Edits to an antibody Fv against a Microviridae nonstructural protein

Target, a nonstructural protein from unclassified Microviridae (possibly one domain of it), whose residues carry no prefix: MKLFSVFDSKASTFCIPFVSQNDSTALRDFAHAASDRNLEIGKYPTDFSLFRIGSFDKTTGVVVPEATPVSLGVAASLINFEG

Starting Fv, with heavy (H:) and light (L:) chains each numbered sequentially: VH: QVQLVQSGAEVKKPGASVKVSCKASGYTTTGSAIHWVRQAPGQGLEWMGYILPHIDSAEYNQKFKDRVTMTRDTSTSTVYMELSSLRSEDTAVYYCARTLIIDGVIDYWGQGTLVTVSS VL: DVVMTQSPLSLPVTLGQPASISCRSSQSLLDSSGYTALHWFQQRPGQSPRRLIYKVSNRASGVPDRFSGSGSGTDFTLKISRVEAEDVGVYYCSQSLDDIPTFGGGTKVEIK

Predicted starting complex, target first:
Amino acid sequence: MKLFSVFDSKASTFCIPFVSQNDSTALRDFAHAASDRNLEIGKYPTDFSLFRIGSFDKTTGVVVPEATPVSLGVAASLINFEG
Amino acid sequence: QVQLVQSGAEVKKPGASVKVSCKASGYTTTGSAIHWVRQAPGQGLEWMGYILPHIDSAEYNQKFKDRVTMTRDTSTSTVYMELSSLRSEDTAVYYCARTLIIDGVIDYWGQGTLVTVSS
Amino acid sequence: DVVMTQSPLSLPVTLGQPASISCRSSQSLLDSSGYTALHWFQQRPGQSPRRLIYKVSNRASGVPDRFSGSGSGTDFTLKISRVEAEDVGVYYCSQSLDDIPTFGGGTKVEIK
């Protein structure tokens, strides 16, 4: 499992972290949120970025942080897919 | 038109490495993944891993984790799969295949690259 | 490690007759969004695979309506209502949970 958080650049804060299986599944959830205009991420997609912040070992219960949060992209870059 | 064009066939000796390219055209690579899937002669499909070309992120099948590396060149919209320490059982056609991150389903395949490993 | 099991391995059919291919997964393919991540690919002789059916029953663009998919849970079926000569090839079921696909062993469809 990997750990992620959304950074709000206007508030200068990371949101409550969440788990996802891998970077691809986290990016899918983030892209859906970025496409939803009822959510703050969808209203202001230039202000929010997804980061991978660590991993979680289900066997040991240990959280291992990334040395630094790894940017997976700004929400605005994910709302203009073409097929 | 979405297209994935792969590099040409390769013949290698055991212990060597191979690097196969996959050039994408007809779409913007942001928001997509490229998977690598191989097919040994007369056999089925085996997933090797994926790369997210817009970021430096890859996920590998545990079977290959110590021998496979996937990289990208964003300026040419090209991804690469490198398989090292080749064995005769690595003889296969290697495919790249696209998914859109939003749905995760393979929708387009490259033409395949035959890699033959023989002594 | 989601294991996909297809049957039969070989399926000789007469032109114009129906064909049916079975696929079973080692676990449920229902994802957190409520979709079932089961897909079918067709590989004609000498060609790359192409997407045929996605998410159980949706035909990909350009796929004739003689192809249909069904199933739920762990048991899935691909049907060809009237087999044509161009339907010769190997058919693979696949799952895409967690964006890590696995494939069935394939079913070779031949004209007898």

Every structure and binding outcome here comes from prediction, and none is measured.

Step 1. The starting design, which is the first template, takes two edits: H:glycine 31 to lysine in CDR-H1 and H:glycine 104 to arginine in CDR-H3. The glycines only graze Phe81 and Arg28, respectively. Under this variant, interaction with the target is predicted to be strongly disfavoured, and the template stays. No reliable pose emerges, so the new contacts are unknown. Long cationic side chains may not fit where glycines sat, particularly beside the positive Arg28, but either edit could be responsible.

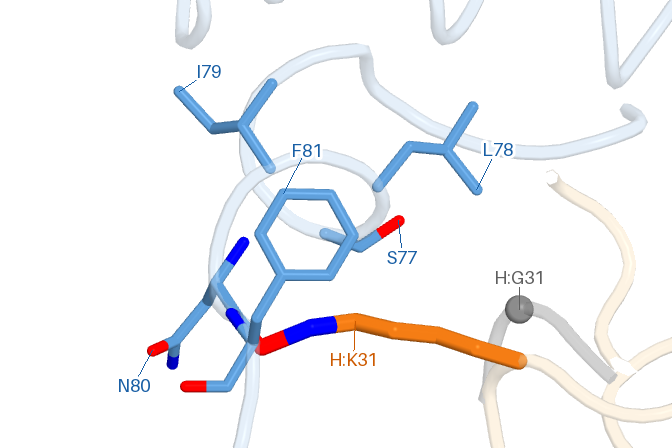
H:glycine 31 to lysine near target residues Ser77 to Phe81, with the old side chain gray, the new one orange and the target's residues blue. Dashes in these pictures mark polar contacts in a single prediction; the text counts only contacts that most of the models share.

Step 2. The edit is L:alanine 37 to tyrosine in CDR-L1, where the alanine has no lasting contact with the target. When it is introduced into the template, predicted binding improves, and the variant becomes the template. L:Tyr37 lies against Arg28. Nearby, L:Tyr35 now meets His32, and L:Asp31 forms a salt bridge with Arg28, though it also approaches the like-charged Asp29. The ring probably fills a gap that alanine cannot span, and aromatic faces are good partners for arginine.

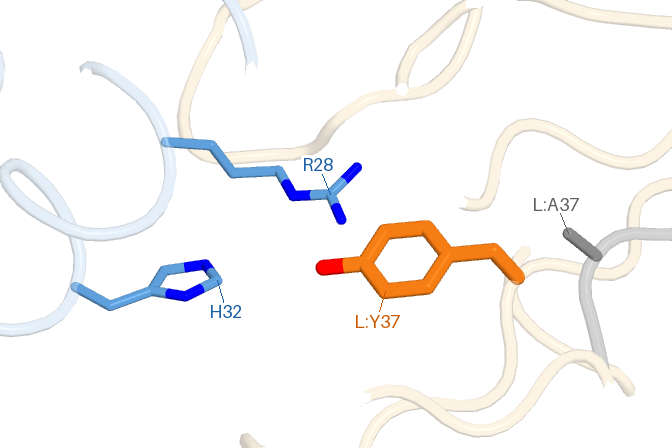
L:alanine 37 to tyrosine, with target residues Arg28 and His32.

Step 3. The edit is L:aspartate 99 to glycine in CDR-L3. The aspartate hydrogen-bonds to Ser24, forms a salt bridge with Arg28, and rests against both and Thr25. The variant is predicted to bind about as well, and the template is kept. L:Gly99 only brushes those three residues, while H:Leu52 loses contact with Asp23 and Ser24, and H:Glu59 with Asn22. The contacts do not explain why so little changes. Perhaps the aspartate's bonds barely repay the cost of taking its charge out of water.

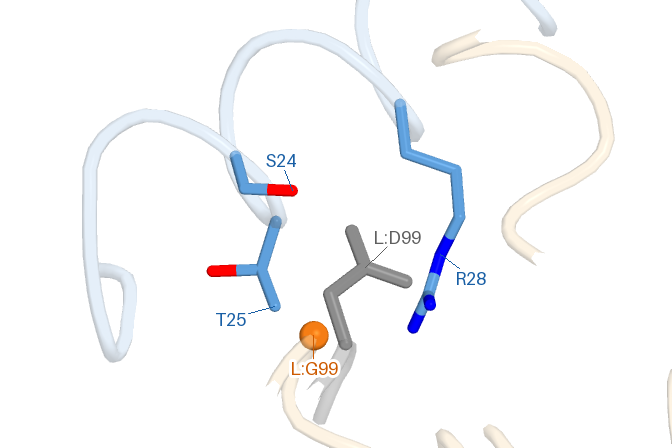
L:aspartate 99 to glycine, with target residues Ser24, Thr25 and Arg28.

Step 4. The edits are H:isoleucine 102 to tyrosine in CDR-H3 and L:serine 33 to arginine in CDR-L1. The isoleucine sits against Ala31 and His32, with a backbone hydrogen bond to the latter, and the serine grazes His32. The outcome is a predicted gain in binding, and both edits enter the template. H:Tyr102 keeps the isoleucine's contacts and reaches Glu82. L:Arg33 lies along Asp29 and His32 and forms a salt bridge with Asp29, although it comes close to the positive Arg28. The salt bridge from L:Asp31 to Arg28 disappears, as do contacts of H:Glu59 with Asn22 and H:Leu100 with Phe81. Fuller coverage of this target helix plausibly outweighs those losses, but the two contributions cannot be separated.

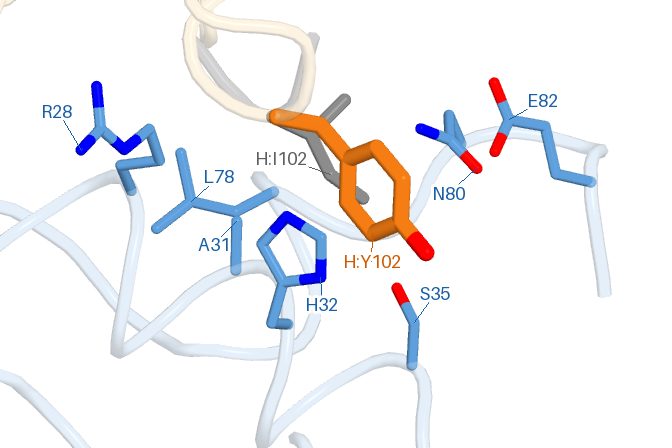
H:isoleucine 102 to tyrosine, with target residues including Ala31, His32 and Glu82.

Step 5. The edits are H:aspartate 103 to glutamate in CDR-H3 and L:isoleucine 100 to leucine in CDR-L3. The aspartate makes no consistent target contact, and the isoleucine just reaches Asn22. Under this variant, interaction with the target is expected to be favoured, and both edits are carried forward. H:Glu103 still has no steady partner, L:Leu100 skims Gln21 and Asn22, and H:Glu59 regains its contact with Asn22. These small differences do not clearly account for the gain, which may come from how the loops settle.

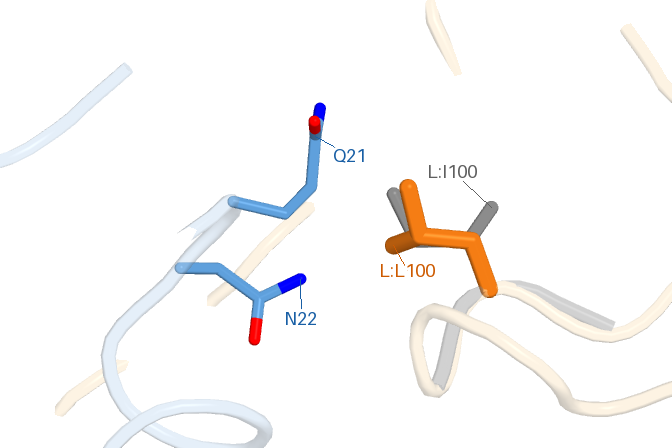
L:isoleucine 100 to leucine, with target residues Gln21 and Asn22.

Step 6. The edits are H:threonine 30 to valine in CDR-H1 and H:leucine 52 to isoleucine in CDR-H2. The threonine rests on Ser77, and the leucine on Asp23 and Ser24. When the pair is introduced, predicted binding is essentially unchanged, so the template stays. Both new residues touch the same partners as the old ones. Each swap roughly preserves size, which is probably why it is tolerated, and the threonine hydroxyl appears dispensable.

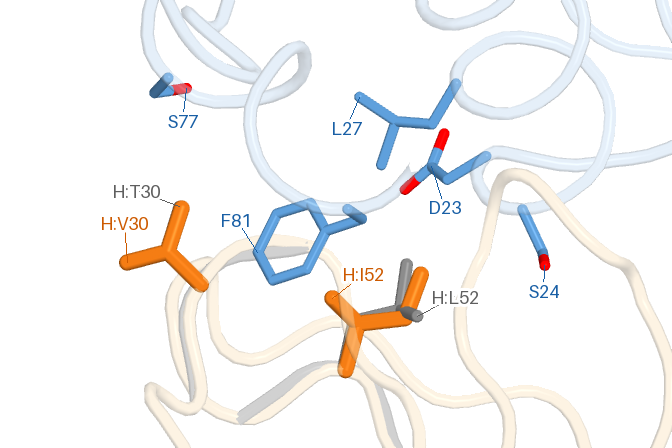
H:leucine 52 to isoleucine and H:threonine 30 to valine, with target residues including Asp23, Ser24 and Ser77.

Step 7. The edit is H:leucine 52 to isoleucine alone, again replacing the side chain that covers Asp23 and Ser24. The variant is modelled to bind about as well as the template and is not adopted. H:Ile52 keeps both contacts, so this spot seems indifferent to where the side chain branches. The result also suggests that step 6 does not hide a gain cancelled by a loss.

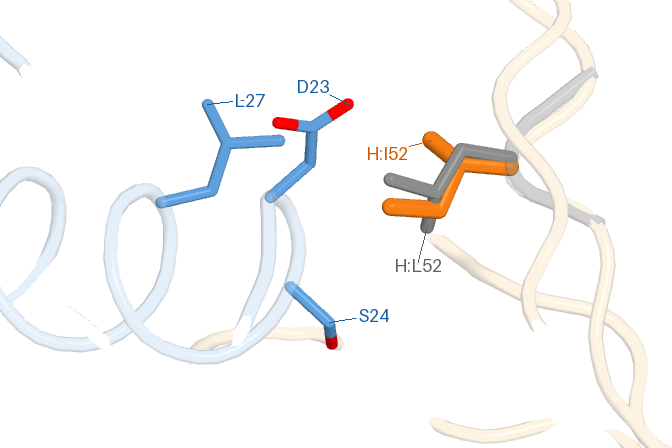
H:leucine 52 to isoleucine, with target residues Asp23, Ser24 and Leu27.

Step 8. Both edits fall in CDR-H3: H:isoleucine 101 to phenylalanine and H:glycine 104 to aspartate. The isoleucine nestles against Leu27 and Arg28, which the glycine only grazes. The outcome is a large predicted loss of binding, and the template stays. H:Phe101 touches Ser24 and Leu27 but leaves Arg28, while H:Asp104 presses against Arg28 and forms a salt bridge with it. H:Leu52 comes away from Asp23 and Ser24, and L:Asp99 from Thr25. Added bulk may displace the neighbouring loops at a cost the salt bridge cannot cover. Both charges tried at H:104 accompany large losses, hinting that glycine's small size matters, though neither is tested alone.

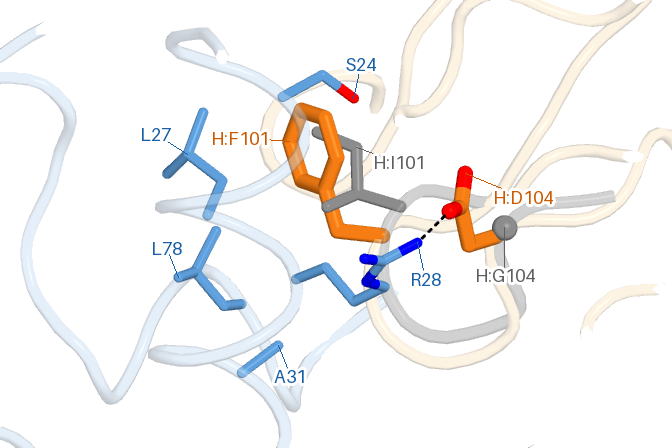
H:isoleucine 101 to phenylalanine and H:glycine 104 to aspartate, with target residues including Ser24, Leu27 and Arg28.

Step 9. The edits are L:aspartate 98 to proline and L:aspartate 99 to leucine in CDR-L3. L:Asp98 touches Gln21 and hydrogen-bonds through the backbone to Asn22, while L:Asp99 engages Ser24, Thr25 and Arg28. Under this variant, interaction is predicted to be strongly disfavoured, and neither edit is kept. L:Pro98 makes only glancing contacts, and L:Leu99 lies on Ser24 and Arg28 without polar bonds. H:Tyr50 loses its packing against Asn22 and trades its bond to the Ser24 backbone for one to the side chain, and H:His54 gains a bond to the Leu72 backbone. Since glycine is tolerated at L:99, the missing salt bridge is an unlikely sole cause. Proline, which restricts the backbone and lacks an amide hydrogen, may distort the loop, or leucine may suit this polar patch poorly.

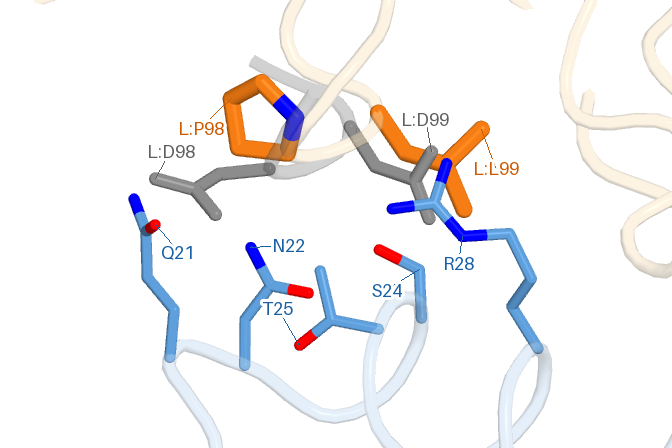
L:aspartate 99 to leucine and L:aspartate 98 to proline, with target residues Gln21, Asn22, Ser24, Thr25 and Arg28.

Step 10. The edits are H:threonine 30 to isoleucine and H:tyrosine 102 to proline. The threonine contacts Ser77, and the tyrosine covers Ala31 and His32, with a backbone hydrogen bond to His32. When these are introduced, modelled binding weakens, and the template is retained. H:Ile30 only brushes Ser77. H:Pro102 keeps the backbone bond and touches Ala31 and Phe81, but no longer lies against His32. Uncovering the histidine is a plausible cause, although isoleucine may also fit less well at H:30 than the smaller threonine or valine.

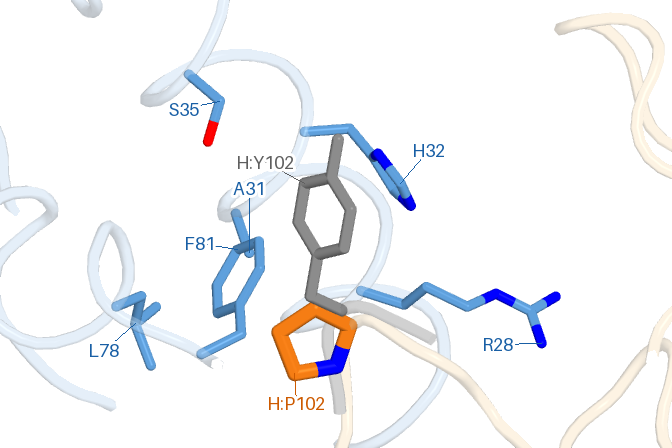
H:tyrosine 102 to proline, with target residues including Ala31, His32 and Phe81.

Step 11. The edits are L:arginine 33 to lysine and L:leucine 100 to tyrosine. The arginine lies near Arg28, touches Asp29 and His32 and forms a salt bridge with Asp29, while the leucine skims Gln21 and Asn22. The variant is predicted to bind far worse, and the template stays. L:Lys33 keeps the salt bridge and the His32 contact but packs less against Asp29, and L:Tyr100 is as peripheral as the leucine. H:Tyr50 stops packing against Asn22, and H:His54 bonds to the Leu72 backbone. Arginine's flat guanidinium may offer more than charge, or the tyrosine may crowd neighbouring loops, but the contacts hardly explain a loss this large.

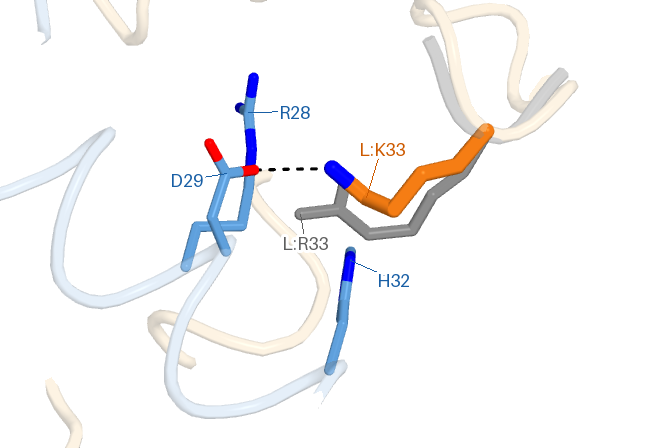
L:arginine 33 to lysine, with target residues Arg28, Asp29 and His32.

Step 12. The edit is L:tyrosine 37 to arginine, replacing the ring that lies against Arg28. The outcome is a large loss of predicted binding, and the tyrosine stays. L:Arg37 still touches Arg28, now bringing two positive charges together. L:Arg33 stops packing against Asp29, and L:Tyr35 against His32. Repulsion probably unsettles CDR-L1. Taken with step 2, this suggests the position needs reach without positive charge.

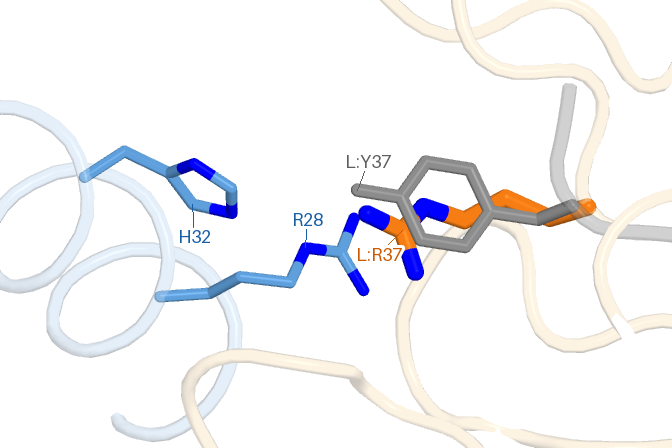
L:tyrosine 37 to arginine, with target residues Arg28 and His32.

Step 13. The edits are H:tyrosine 50 to histidine in CDR-H2 and L:leucine 97 to tyrosine in CDR-L3. The tyrosine touches and hydrogen-bonds to Asn22 and Ser24, the latter at its backbone, and the leucine has a backbone hydrogen bond with Arg28. Under this variant, interaction is expected to be largely unaffected, and the template is kept. H:His50 merely grazes Ser24, and L:Tyr97 preserves the backbone bond, which needs no particular side chain. L:Asp99 loses its Thr25 contact and its salt bridge. The contacts leave the level outcome unexplained: the lost bonds may be worth little, or one edit may offset the other.

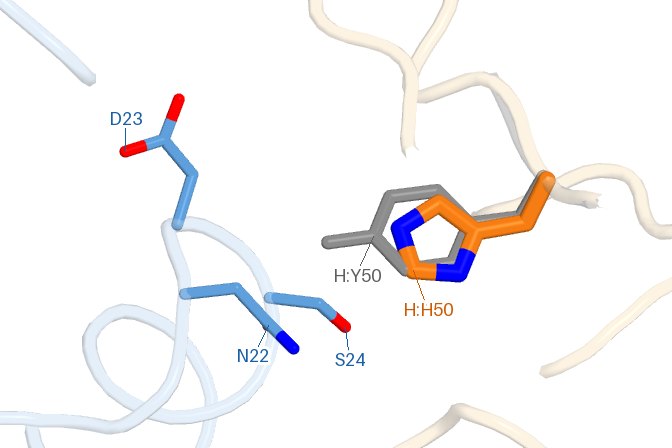
H:tyrosine 50 to histidine, with target residues Asn22, Asp23 and Ser24.

Step 14. The edits are H:serine 57 to arginine and H:glutamate 59 to tyrosine in CDR-H2. The serine touches and hydrogen-bonds to Asp23, and the glutamate forms a salt bridge with Lys2 and rests on Asn22. When both are introduced, predicted binding is greatly weakened, and the template stays. H:Arg57 leaves Asp23 and approaches the target's like-charged Arg52. H:Tyr59 takes over the bond to Asp23, but the Lys2 salt bridge is gone. H:Tyr50 loses its hydrogen bonds, while H:His54 gains one to the Leu72 backbone. The likely problem is a disrupted polar network, with the loop now more positive beside two basic target residues.

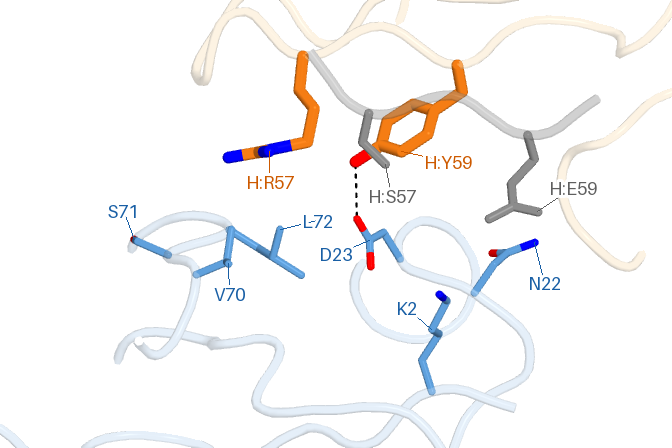
H:serine 57 to arginine and H:glutamate 59 to tyrosine, with target residues including Lys2, Asn22 and Asp23.

Step 15. The edits are H:serine 57 to glycine and L:tyrosine 35 to histidine in CDR-L1. The serine hydrogen-bonds to Asp23, and the tyrosine lies against His32. The variant is predicted to bind worse, and neither edit is kept. H:Gly57 has no stable contact, and L:His35 only just reaches His32. H:Tyr50 also stops packing against Asn22, and H:Leu52 against Ser24. Both smaller residues give up an interaction, so either could contribute.

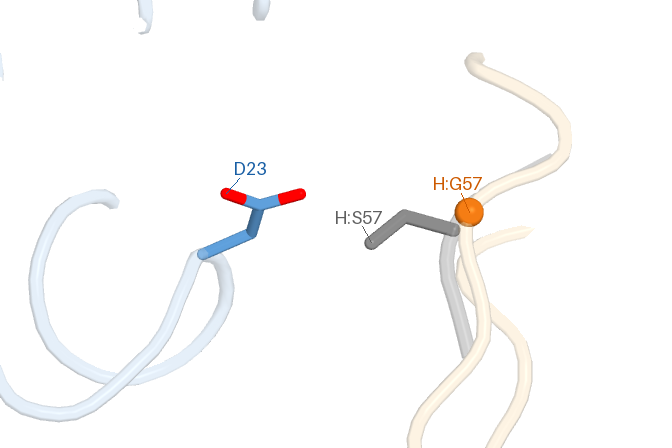
H:serine 57 to glycine, with target residue Asp23.

The best design overall is the template made in step 5. It carries L:Tyr37, H:Tyr102, L:Arg33, H:Glu103 and L:Leu100, has a confidently modelled interface, and is predicted to bind far better than the start.

Final Fv: VH: QVQLVQSGAEVKKPGASVKVSCKASGYTTTGSAIHWVRQAPGQGLEWMGYILPHIDSAEYNQKFKDRVTMTRDTSTSTVYMELSSLRSEDTAVYYCARTLIYEGVIDYWGQGTLVTVSS VL: DVVMTQSPLSLPVTLGQPASISCRSSQSLLDSRGYTYLHWFQQRPGQSPRRLIYKVSNRASGVPDRFSGSGSGTDFTLKISRVEAEDVGVYYCSQSLDDLPTFGGGTKVEIK

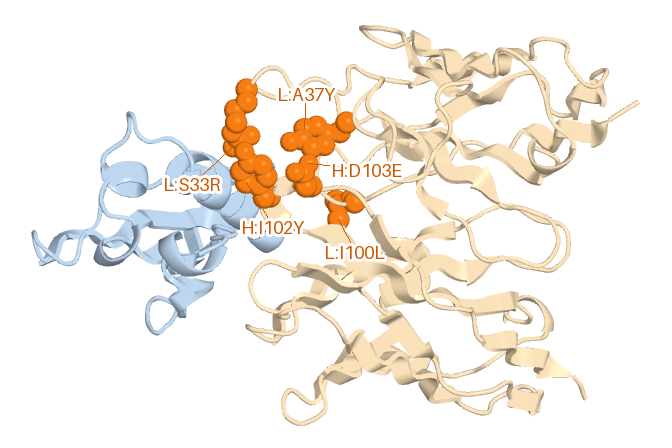
The whole final complex, with the target pale blue, the binder pale orange and the side chains that differ from the start as orange spheres.

The predictions favour a binder that closely covers the target helix bearing Arg28, Asp29 and His32. The clearest preference, supported by single edits, is for tyrosine at L:37 against Arg28, ahead of alanine or arginine. Paired edits point to arginine at L:33 for Asp29, tyrosines at H:102 and L:35 for His32, and isoleucine at H:101 against Leu27 and Arg28, with glycine retained at H:104. The gain with H:Glu103 and L:Leu100 has no clear basis in contacts.

Around Lys2 and Gln21 to Ser24, the predictions favour keeping a small hydrogen-bond donor at H:57 for Asp23, an acid at H:59 for Lys2, and the backbone bond from L:98 to Asn22. There is latitude at H:52 (leucine or isoleucine), H:30 (threonine or valine) and L:99 (aspartate or glycine). Positive charge at L:37 is best avoided, as are, on the weaker evidence of paired edits, arginine at H:57, added bulk at H:31, H:101, H:104 or L:100, and proline at L:98 or H:102. Making or losing a salt bridge is, by itself, a poor guide to predicted binding against this target.